Researcher: The target is an Hpt domain-containing protein from Sinomonas.

Target sequence: MTGVLPIIELGRLEALARDLDSWDDVLDFAGKFLQLLPARLGAITAALQKDDQEAAHIALVSLAASSGAVGALQLEHDARLADQEVRAGRMGEARGWSPGLRDDAVKLKAALEALLRPF

Starting antibody Fv, numbered sequentially along each chain: VH: QVQLVQSGGEVKKPGASVKVSCKASGYTFTSLIISWVRQAPGQGLEWMGWIIDGLRIKKYAQKVQGRVSMTIDTHTSTANMELRSLRSDDTAVYYCAKVEYYSDPDGLQFAIDVWGQGTTVTVSS VL: DVVMTQSPLSLPVTLGQPASISCRSSQSLVDSNGNTSLSWFQQRPGQSPRRLIYKASNRASGVPDRFSGSGSGTDFTLKISRVEAEDVGVYYCMQSLGFLFTFGGGTKVEIK

In silico complex, binder last:
């Protein structure tokens, strides 16, 4: 699925900075988000392959929420669409989202690391 | 339409500091991103750095790292660039420029879209 | 550090004829998604620069369609299909890969 949403929306990172009142904490949150992202995607793929609707739902909602917090609007949106398929019991359609979620994650990692790198 | 209006020209001695101001108007409530670029007489453009106020992100060119400070006062929509320990080869026209970002599903890019009128800084003994 | 090299340094052109300016980077400006972090600017005599092209080939608002950008990887070209008197000035490419900006050395376009 190709969307038209931002890979990163800077306003969300601004909001996170205000909420945490610490730039070091923003960097830590974003760094941990990126560090955990492969494992989160793996858990989603595994749950979808096993037709484990509850595990897939939990993993997708968690990914969507974390993505929204760092401003990853395209990833958040796609995770929520995949979750709609899971909640509807359409697990085959939900599995179809795994490649797009991985592609979103690759693009997000590249953009976010470049933005936050000091030099 | 975004407009950037800079402070007036300055003459400084070596070892002094200079502060160039840049007032932005006509932009929406998104974060203001300002880049500073200088141009020595008869020379090309040299990037100095940029700042995103709301994210506390600043990136400085290696050549001026340690001598430059950039800030944005969001209440006045004014960006400031201070260059310390001035040398004669710091003589240049200093431009502020608004940085626009493009974020689509494929990536994030930063680029300069609107330039200020320039501020001439002359460093001479 | 990315080095940007422009050629030629000076480009005398005949009114109404095409002009072509080259910009080369020391490393690929294409990100993992295929986006190219290259802009072109025009600086008329005595004026501030203005943006012409972003993302290698996208014309900025208000820029005449006689200006076009092309290229990928490390080699980029700005073309003026039919040069007009108002096109006199110095043209700069700029890379913004990794959000650190580097300008090329400039190409002075003048009418012969």
């Amino acid at each position: 699925m190709t969307g038209v949403l931002p890979i990163i929306e800077l306003g969300r990172l601004e909001a996170l900075a205000r909420d945490l009142d610490s730039w070091d904490d923003v960097l830590d949150f974003a760094g941990k988000f990126l560090q955990l992202l492969p494992a989160r995607l793996g858990a989603i793929t595994a749950a979808l392959q096993k037709d484990d609707q509850e595990a897939a739902h939990i993993a997708l909602v968690s990914l969507a929420a974390s993505s929204g917090a760092v401003g990853a609007l395209q990833l958040e949106h796609d995770a929520r669409l995949a979750d709609q398929e899971v909640r509807a019991g359409r697990m085959g359609e939900a599995r179809g989202w795994s490649p797009g979620l991985r592609d979103d994650a690759v693009k997000l990692k590249a953009a976010l690391e470049a933005l936050l790198r000091p030099f | 339409q975004v407009q950037l209006v800079q402070s007036g020209g300055e003459v400084k001695k070596p070892g002094a500091s200079v502060k160039v101001s840049c007032k932005a108007s006509g932009y929406t409530f998104t974060s203001l991103i300002i880049s500073w670029v200088r141009q020595a007489p008869g020379q090309g453009l040299e990037w100095m750095g940029w700042i995103i106020d709301g994210l506390r992100i600043k990136k400085y060119a290696q050549k001026v790292q340690g001598r430059v400070s950039m800030t944005i006062d969001t209440h006045t929509s004014t960006a400031n660039m201070e260059l310390r320990s001035l040398r004669s080869d710091d003589t240049a026209v200093y431009y502020c420029a608004k940085v626009e970002y493009y974020s689509d599903p494929d990536g994030l890019q930063f680029a300069i879209d609107v330039w200020g009128q320039g501020t001439t800084v002359t460093v001479s003994s | 550090d990315v080095v940007m090299t422009q050629s030629p340094l000076s480009l005398p052109v005949t009114l109404g004829q095409p002009a072509s300016i080259s910009c080369r980077s020391s490393q690929s400006l294409v990100d993992s998604n295929g986006n190219t972090s290259l802009s072109w600017f025009q600086q008329r005599p005595g004026q501030s620069p203005r943006r012409l092209i972003y993302k290698a080939s996208n014309r900025a608002s208000g820029v005449p369609d006689r200006f076009s950008g092309s290229g990928s990887g490390t080699d980029f070209t700005l073309k003026i299909s039919r040069v007009e008197a108002e096109d006199v000035g110095v043209y700069y490419c700029m890379q913004s890969l990794g959000f650190l900006f580097t300008f090329g050395g400039g190409t002075k376009v003048e009418i012969k």

Modeller: All structures and effects on binding here are computed, and none has been tested experimentally.

Researcher: Is heavy-chain G54A predicted to be deleterious to binding?

Modeller: No, it is predicted to be advantageous, and it becomes the best design so far. In CDR-H2, glycine grazes the target's E14 and A17, while alanine grazes only A17. Heavy-chain K59 gains a hydrogen bond to the backbone of target A114, but the local contacts offer little explanation.

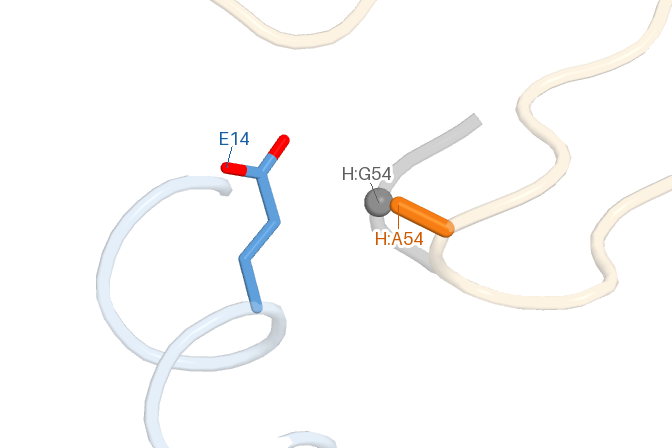
Heavy-chain G54A beside target E14, with the old side chain gray, the new one orange and target residues blue. Only one of the repeated predictions is pictured each time, with dashes for its possible hydrogen bonds; only those that persist from model to model count as bonds in the text.

Researcher: Does heavy-chain L55V weaken the modelled interaction?

Modeller: Yes, it weakens it. Like leucine, valine rests against the target's L13, E14 and W23. Elsewhere, heavy-chain L108 gains contact with target I8, but heavy-chain F110 loses target L10 and L115. The shorter side chain may shift how the loops sit, so leucine stays.

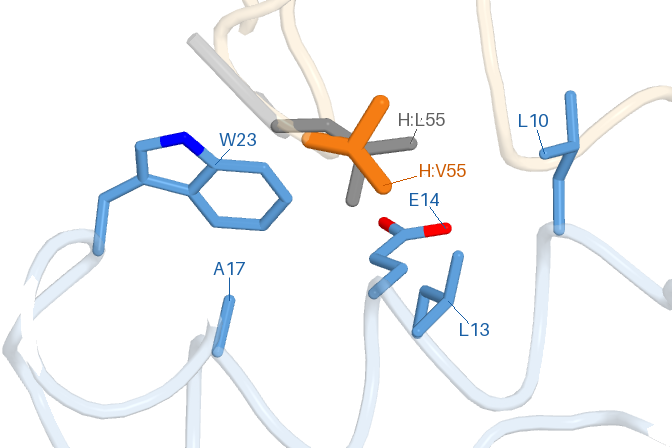
Heavy-chain L55V with target L13, E14 and W23.

Researcher: Is heavy-chain I57Q+P105G+G107Y a neutral change for predicted binding?

Modeller: No, it's detrimental, and the antibody adopts a different pose. Position 57 leaves the target's W23 and L115 to hydrogen-bond with E9 and the L10 backbone. In CDR-H3, P105 lies against target G3, V4, L5 and Q74, whereas glycine only brushes D24. Position 107 trades a faint contact with target I7 for one with W23. Lost packing is a plausible cause, though no single replacement can be blamed.

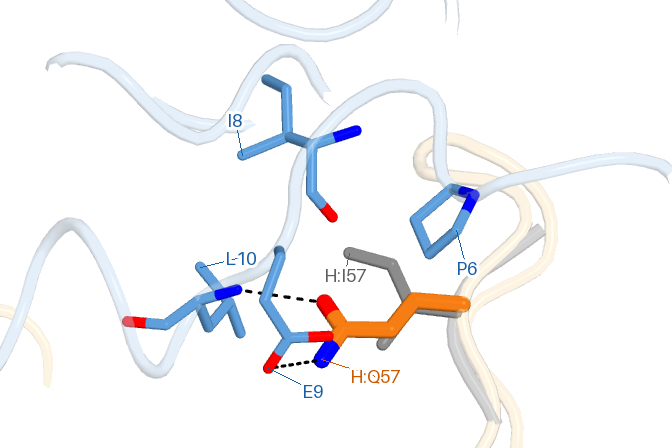
Heavy-chain I57Q near target E9 and L10, with the old binder laid onto the new pose.

Researcher: Is the light-chain S37Y+A56G+F99Y variant predicted to strengthen or weaken binding?

Modeller: It is predicted to strengthen it, and all three replacements carry forward. Positions 37 and 56 have no lasting target contact before or after. In CDR-L3, tyrosine keeps phenylalanine's packing against the target's A114 and L115 and adds a hydrogen bond to the A111 backbone. Heavy-chain L108 also reaches target I8. The new hydroxyl is an attractive explanation, but this variant doesn't isolate it.

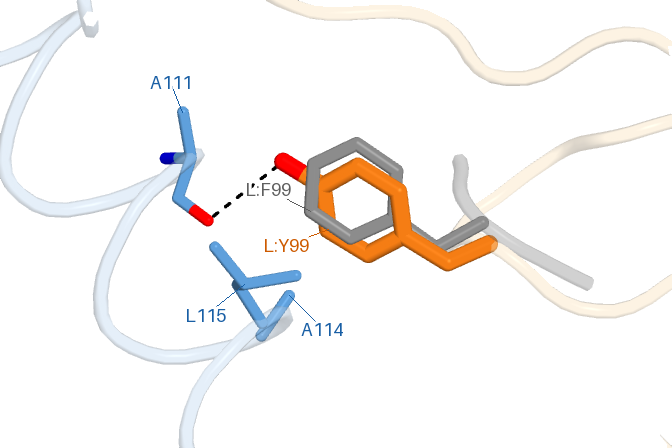
Light-chain F99Y with target A111, A114 and L115.

Researcher: Is heavy-chain S31R likely to hurt the interaction?

Modeller: Yes, it likely hurts it, so serine stays in the best design so far. This CDR-H1 serine only skims the target's E14, while arginine lies against L10 and E14 and forms a salt bridge with E14. Those contacts don't explain the decline, although an exposed salt bridge may not repay the cost of ordering a flexible side chain.

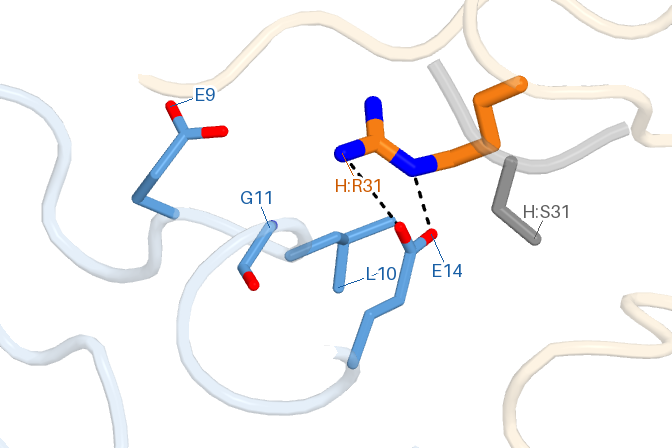
Heavy-chain S31R with target L10 and E14.

Researcher: How does heavy-chain L55I+S103R+D104L affect predicted recognition of the target?

Modeller: Recognition suffers badly, and no reliable binding arrangement emerges. In the best design so far, L55 meets the target's L13, E14 and W23. S103 sits against target P6 and hydrogen-bonds to the I7 and I8 backbone, while D104 pairs backbone to backbone with I7. Arginine may be too bulky for that close approach, but the three effects can't be separated.

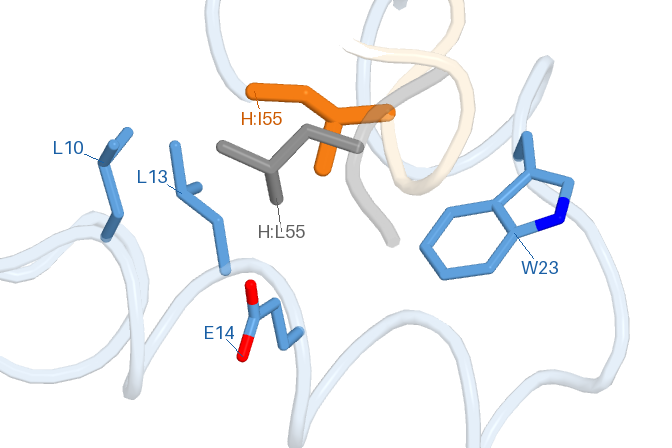
Heavy-chain L55I with target L13, E14 and W23.

Researcher: Is heavy-chain I52V+I57F with light-chain Y99F expected to be deleterious?

Modeller: Yes, the prediction is strongly deleterious. Position 52 makes no persistent contact either way. Phenylalanine at 57 keeps the target's W23 but loses L115, and light-chain F99 keeps L115 but loses A114 and the A111 hydrogen bond. Heavy-chain K59 also loses its bonds to the target's A114 and R117 backbone.

Heavy-chain R56 swaps target W23 for a salt bridge with D21, and heavy-chain L108 gains target L115. These gains apparently can't offset the looser hold on the target's C-terminal end.

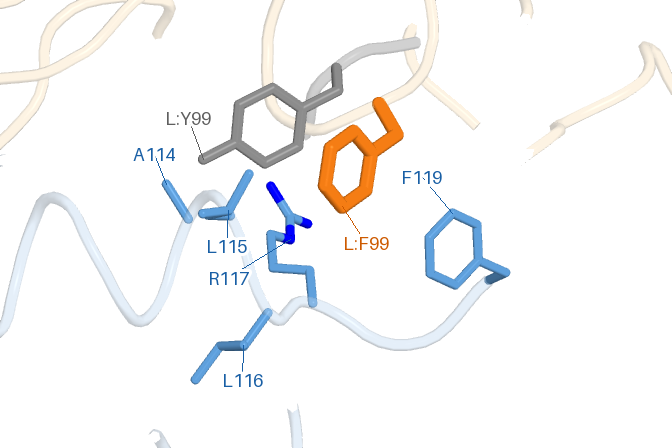
Light-chain Y99F near target A114 and L115, with the old binder laid onto the new pose.

Researcher: Does heavy-chain I52V+R56D+F110Y weaken the predicted interaction?

Modeller: Yes, it weakens it greatly, leaving no dependable pose. Beforehand, I52 has no stable contact, R56 lies against the target's W23, and F110 touches L10 and L115. Aspartate lacks arginine's long packing surface, and tyrosine may bring a hydroxyl into a nonpolar spot. I52V appears in both this setback and the last, but never alone.

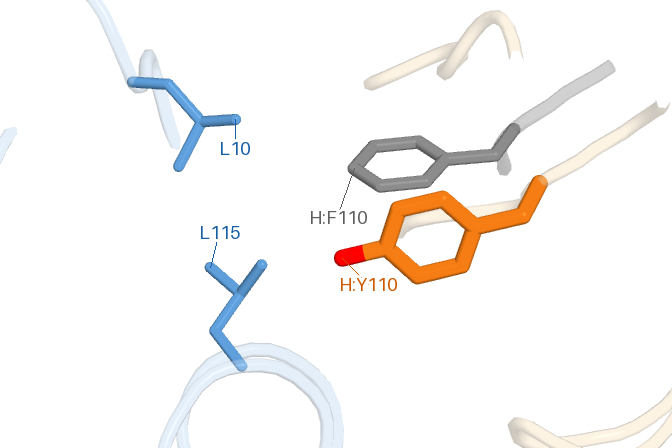
Heavy-chain F110Y with target L10 and L115.

Researcher: Is heavy-chain D104S neutral as far as computed binding goes?

Modeller: Yes, it's neutral, and aspartate is retained. Serine makes the same backbone-to-backbone hydrogen bond with the target's I7. That suggests the main chain does the work here and the negative charge is dispensable.

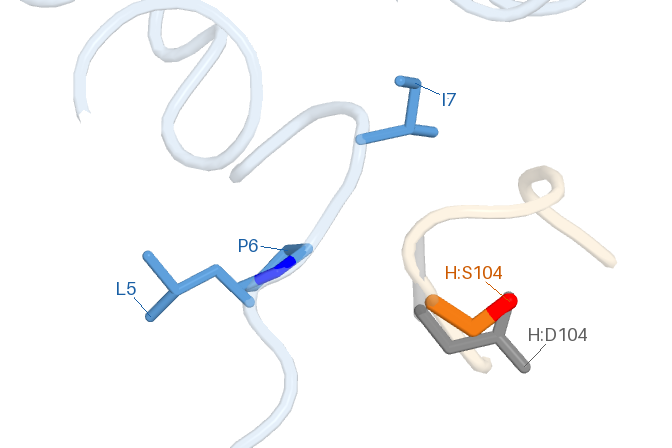
Heavy-chain D104S with target L5, P6 and I7.

Researcher: Is heavy-chain Y101R+G107Y+L108Q predicted to strengthen or weaken binding?

Modeller: It is predicted to weaken it sharply, with no convincing placement on the target. Before the replacements, Y101 hydrogen-bonds to the target's E9 and touches L10, G107 grazes I7, and L108 packs against I8. Tyrosine could crowd the space at 107, and glutamine would make a hydrophobic contact polar, but either explanation is an inference.

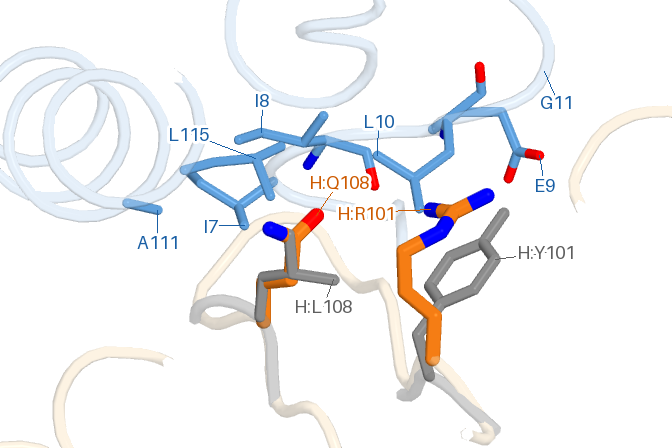
Heavy-chain L108Q and Y101R near target I8, E9 and L10, with the variant laid onto the earlier design's pose.

Researcher: Is heavy-chain S31T+I52E+P105R likely to hurt the interaction?

Modeller: Yes, it likely hurts it severely, and the pose is again uncertain. S31 only brushes the target's E14 and I52 has no regular contact, but P105 nestles against G3, V4, L5 and Q74. Arginine gives up that compact, rigid ring, while glutamate at 52 may put a charge in a sheltered place. Their shares of the loss are unknown.

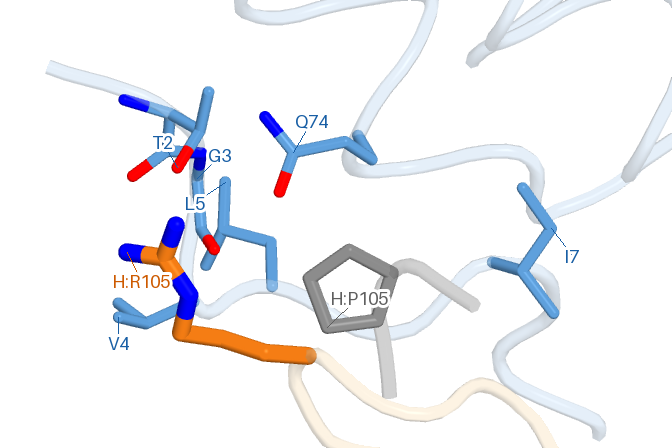
Heavy-chain P105R near target G3, V4, L5 and Q74, with the variant laid onto the earlier design's pose.

Researcher: What does heavy-chain W50Y do to modelled recognition?

Modeller: Recognition looks essentially the same, and tryptophan stays. It makes only glancing contact with the target's L115, and the smaller tyrosine makes none that lasts. There seems to be little to lose here in this design.

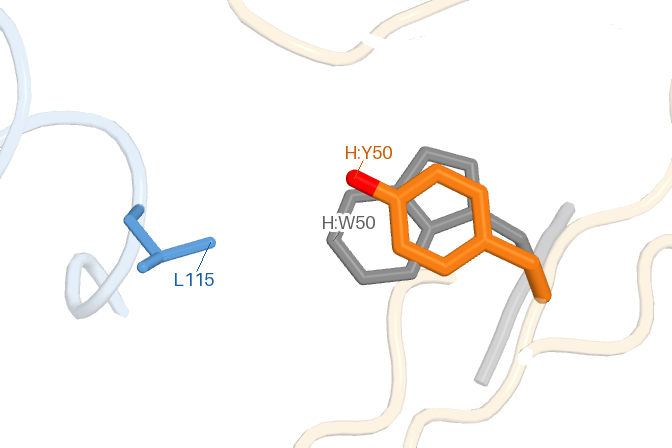
Heavy-chain W50Y near target L115.

Researcher: Is heavy-chain Y101D predicted to be deleterious?

Modeller: No, it is predicted to be advantageous, giving a new best design so far. Aspartate keeps tyrosine's contact with the target's L10 but loses the hydrogen bond to E9, and it brings a negative charge near that glutamate. The contacts don't account for the gain, though they suggest the E9 bond is expendable.

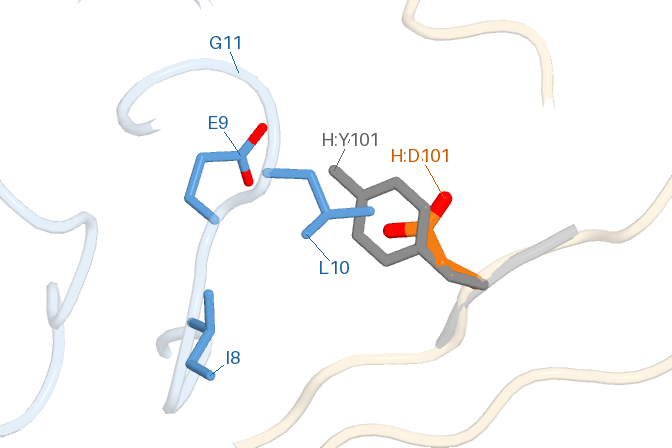
Heavy-chain Y101D with target E9 and L10.

Researcher: Does heavy-chain A54G weaken the computed interaction?

Modeller: No, the interaction is essentially unaffected, and alanine is kept. It now rests against the target's E14, whereas glycine just skims E14 and A17. Since undoing the first replacement costs nothing evident, alanine's advantage seems to depend on the surrounding design.

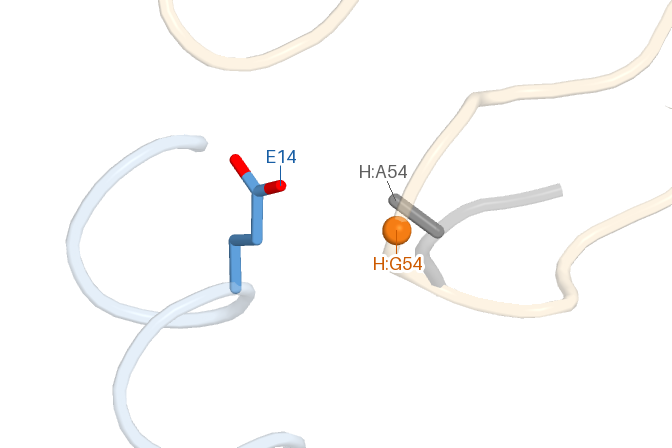
Heavy-chain A54G beside target E14.

Researcher: Is heavy-chain S31R+D53V with light-chain G98D a neutral change in the predictions?

Modeller: No, it's beneficial, and all three join the best design so far. At 31, a hydrogen bond to the target's E14 becomes a salt bridge. Position 53 stays out of steady contact, and light-chain D98 newly brushes target A114.

CDR-H2 also settles differently. Heavy-chain W50 and I52 now pack against target L115, and heavy-chain I57 reaches target L27. Heavy-chain L55 and I57 lose target W23, and heavy-chain K59 loses its bond to the L115 backbone. S31R alone was unfavorable earlier, so the gain may come from its partners or the changed background.

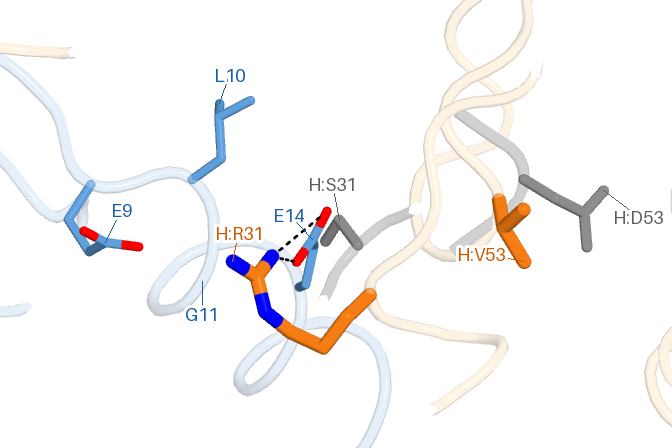
Heavy-chain S31R and D53V near target L10 and E14.

Researcher: Is light-chain Y99W predicted to strengthen or weaken binding?

Modeller: It is predicted to weaken it, so tyrosine remains. Tryptophan covers the target's A111, A114 and L115 but loses the hydrogen bond to the A111 backbone. Together with the phenylalanine variants, this suggests that a well-placed hydroxyl matters more here than a larger ring.

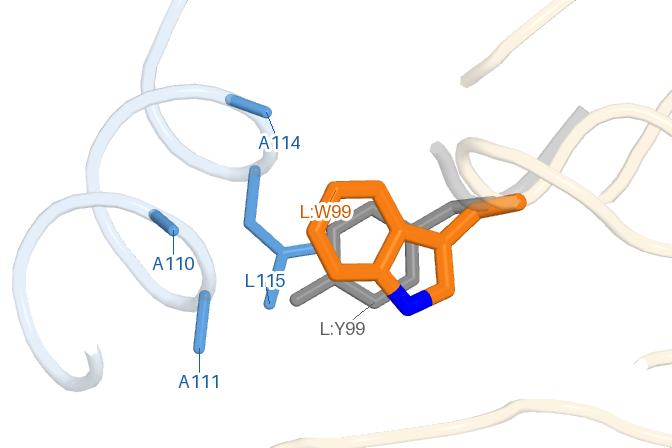
Light-chain Y99W with target A111, A114 and L115.

Researcher: Is heavy-chain D104P likely to hurt the interaction?

Modeller: Yes, it likely hurts it a great deal. The backbone hydrogen bond to the target's I7 disappears, leaving faint contacts with P6 and I7. Heavy-chain P105 loses target L5 and Q74, and heavy-chain D106 loses its salt bridge with target K107. Unlike serine, proline has no backbone NH and restricts the loop's shape, which probably breaks the pairing and displaces its neighbours.

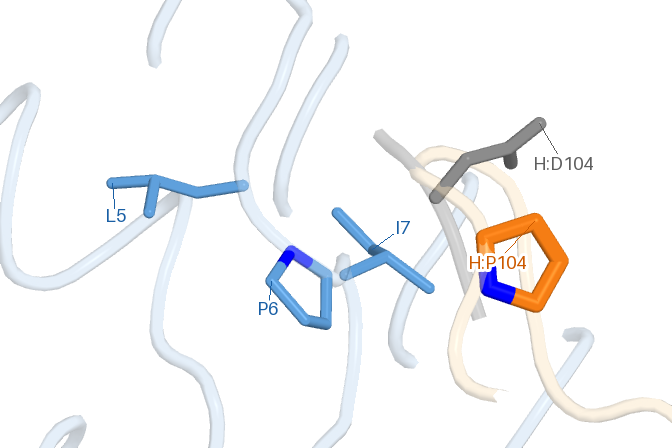
Heavy-chain D104P with target L5, P6 and I7.

Researcher: Which design comes out best overall?

Modeller: The one with heavy-chain S31R+D53V+G54A+Y101D and light-chain S37Y+A56G+G98D+F99Y. Its predicted binding is far better than the starting design's, and its interface is modelled with confidence.

Final sequence: VH: QVQLVQSGGEVKKPGASVKVSCKASGYTFTRLIISWVRQAPGQGLEWMGWIIVALRIKKYAQKVQGRVSMTIDTHTSTANMELRSLRSDDTAVYYCAKVEDYSDPDGLQFAIDVWGQGTTVTVSS VL: DVVMTQSPLSLPVTLGQPASISCRSSQSLVDSNGNTYLSWFQQRPGQSPRRLIYKGSNRASGVPDRFSGSGSGTDFTLKISRVEAEDVGVYYCMQSLDYLFTFGGGTKVEIK

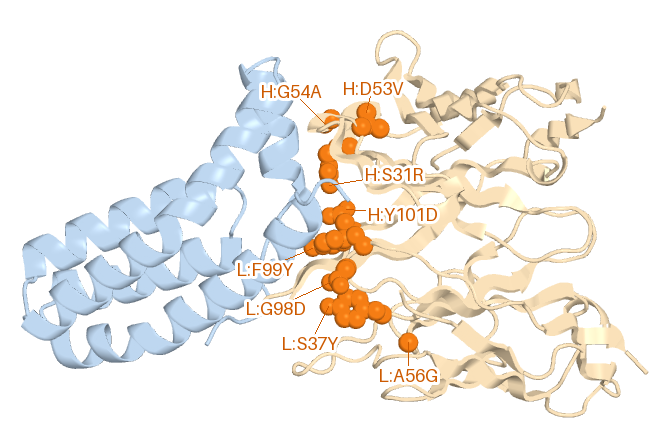
The whole final complex, with the target pale blue, the binder pale orange and side chains that differ from the start as orange spheres.

Researcher: What does this target want from a binder?

Modeller: The predictions favor a CDR-H3 that follows the target's N-terminal loop. That means a small serine at heavy-chain 103, a backbone at 104 free to bond with target I7, proline at 105, and aspartate at 106 facing target K107.

On the target's helices, they favor hydrophobic contacts: heavy-chain L55 against target L13, I57 against L27, L108 and F110 around L10, and W50, I52 and F110 against L115. Heavy-chain R56 covers target W23. Light-chain Y99 and heavy-chain K59 add hydrogen bonds to the target's C-terminal backbone.

They disfavor proline at heavy-chain 104, valine at heavy-chain 55 and tryptophan at light-chain 99. Combinations that put bulk at heavy-chain 103 or 107, or remove P105, also fare poorly, though the individual causes are unresolved. Charge pairing alone is an unreliable guide, since heavy-chain R31 bridges to target E14 in both a losing and a winning variant, and heavy-chain D101 is favored despite sitting near target E9.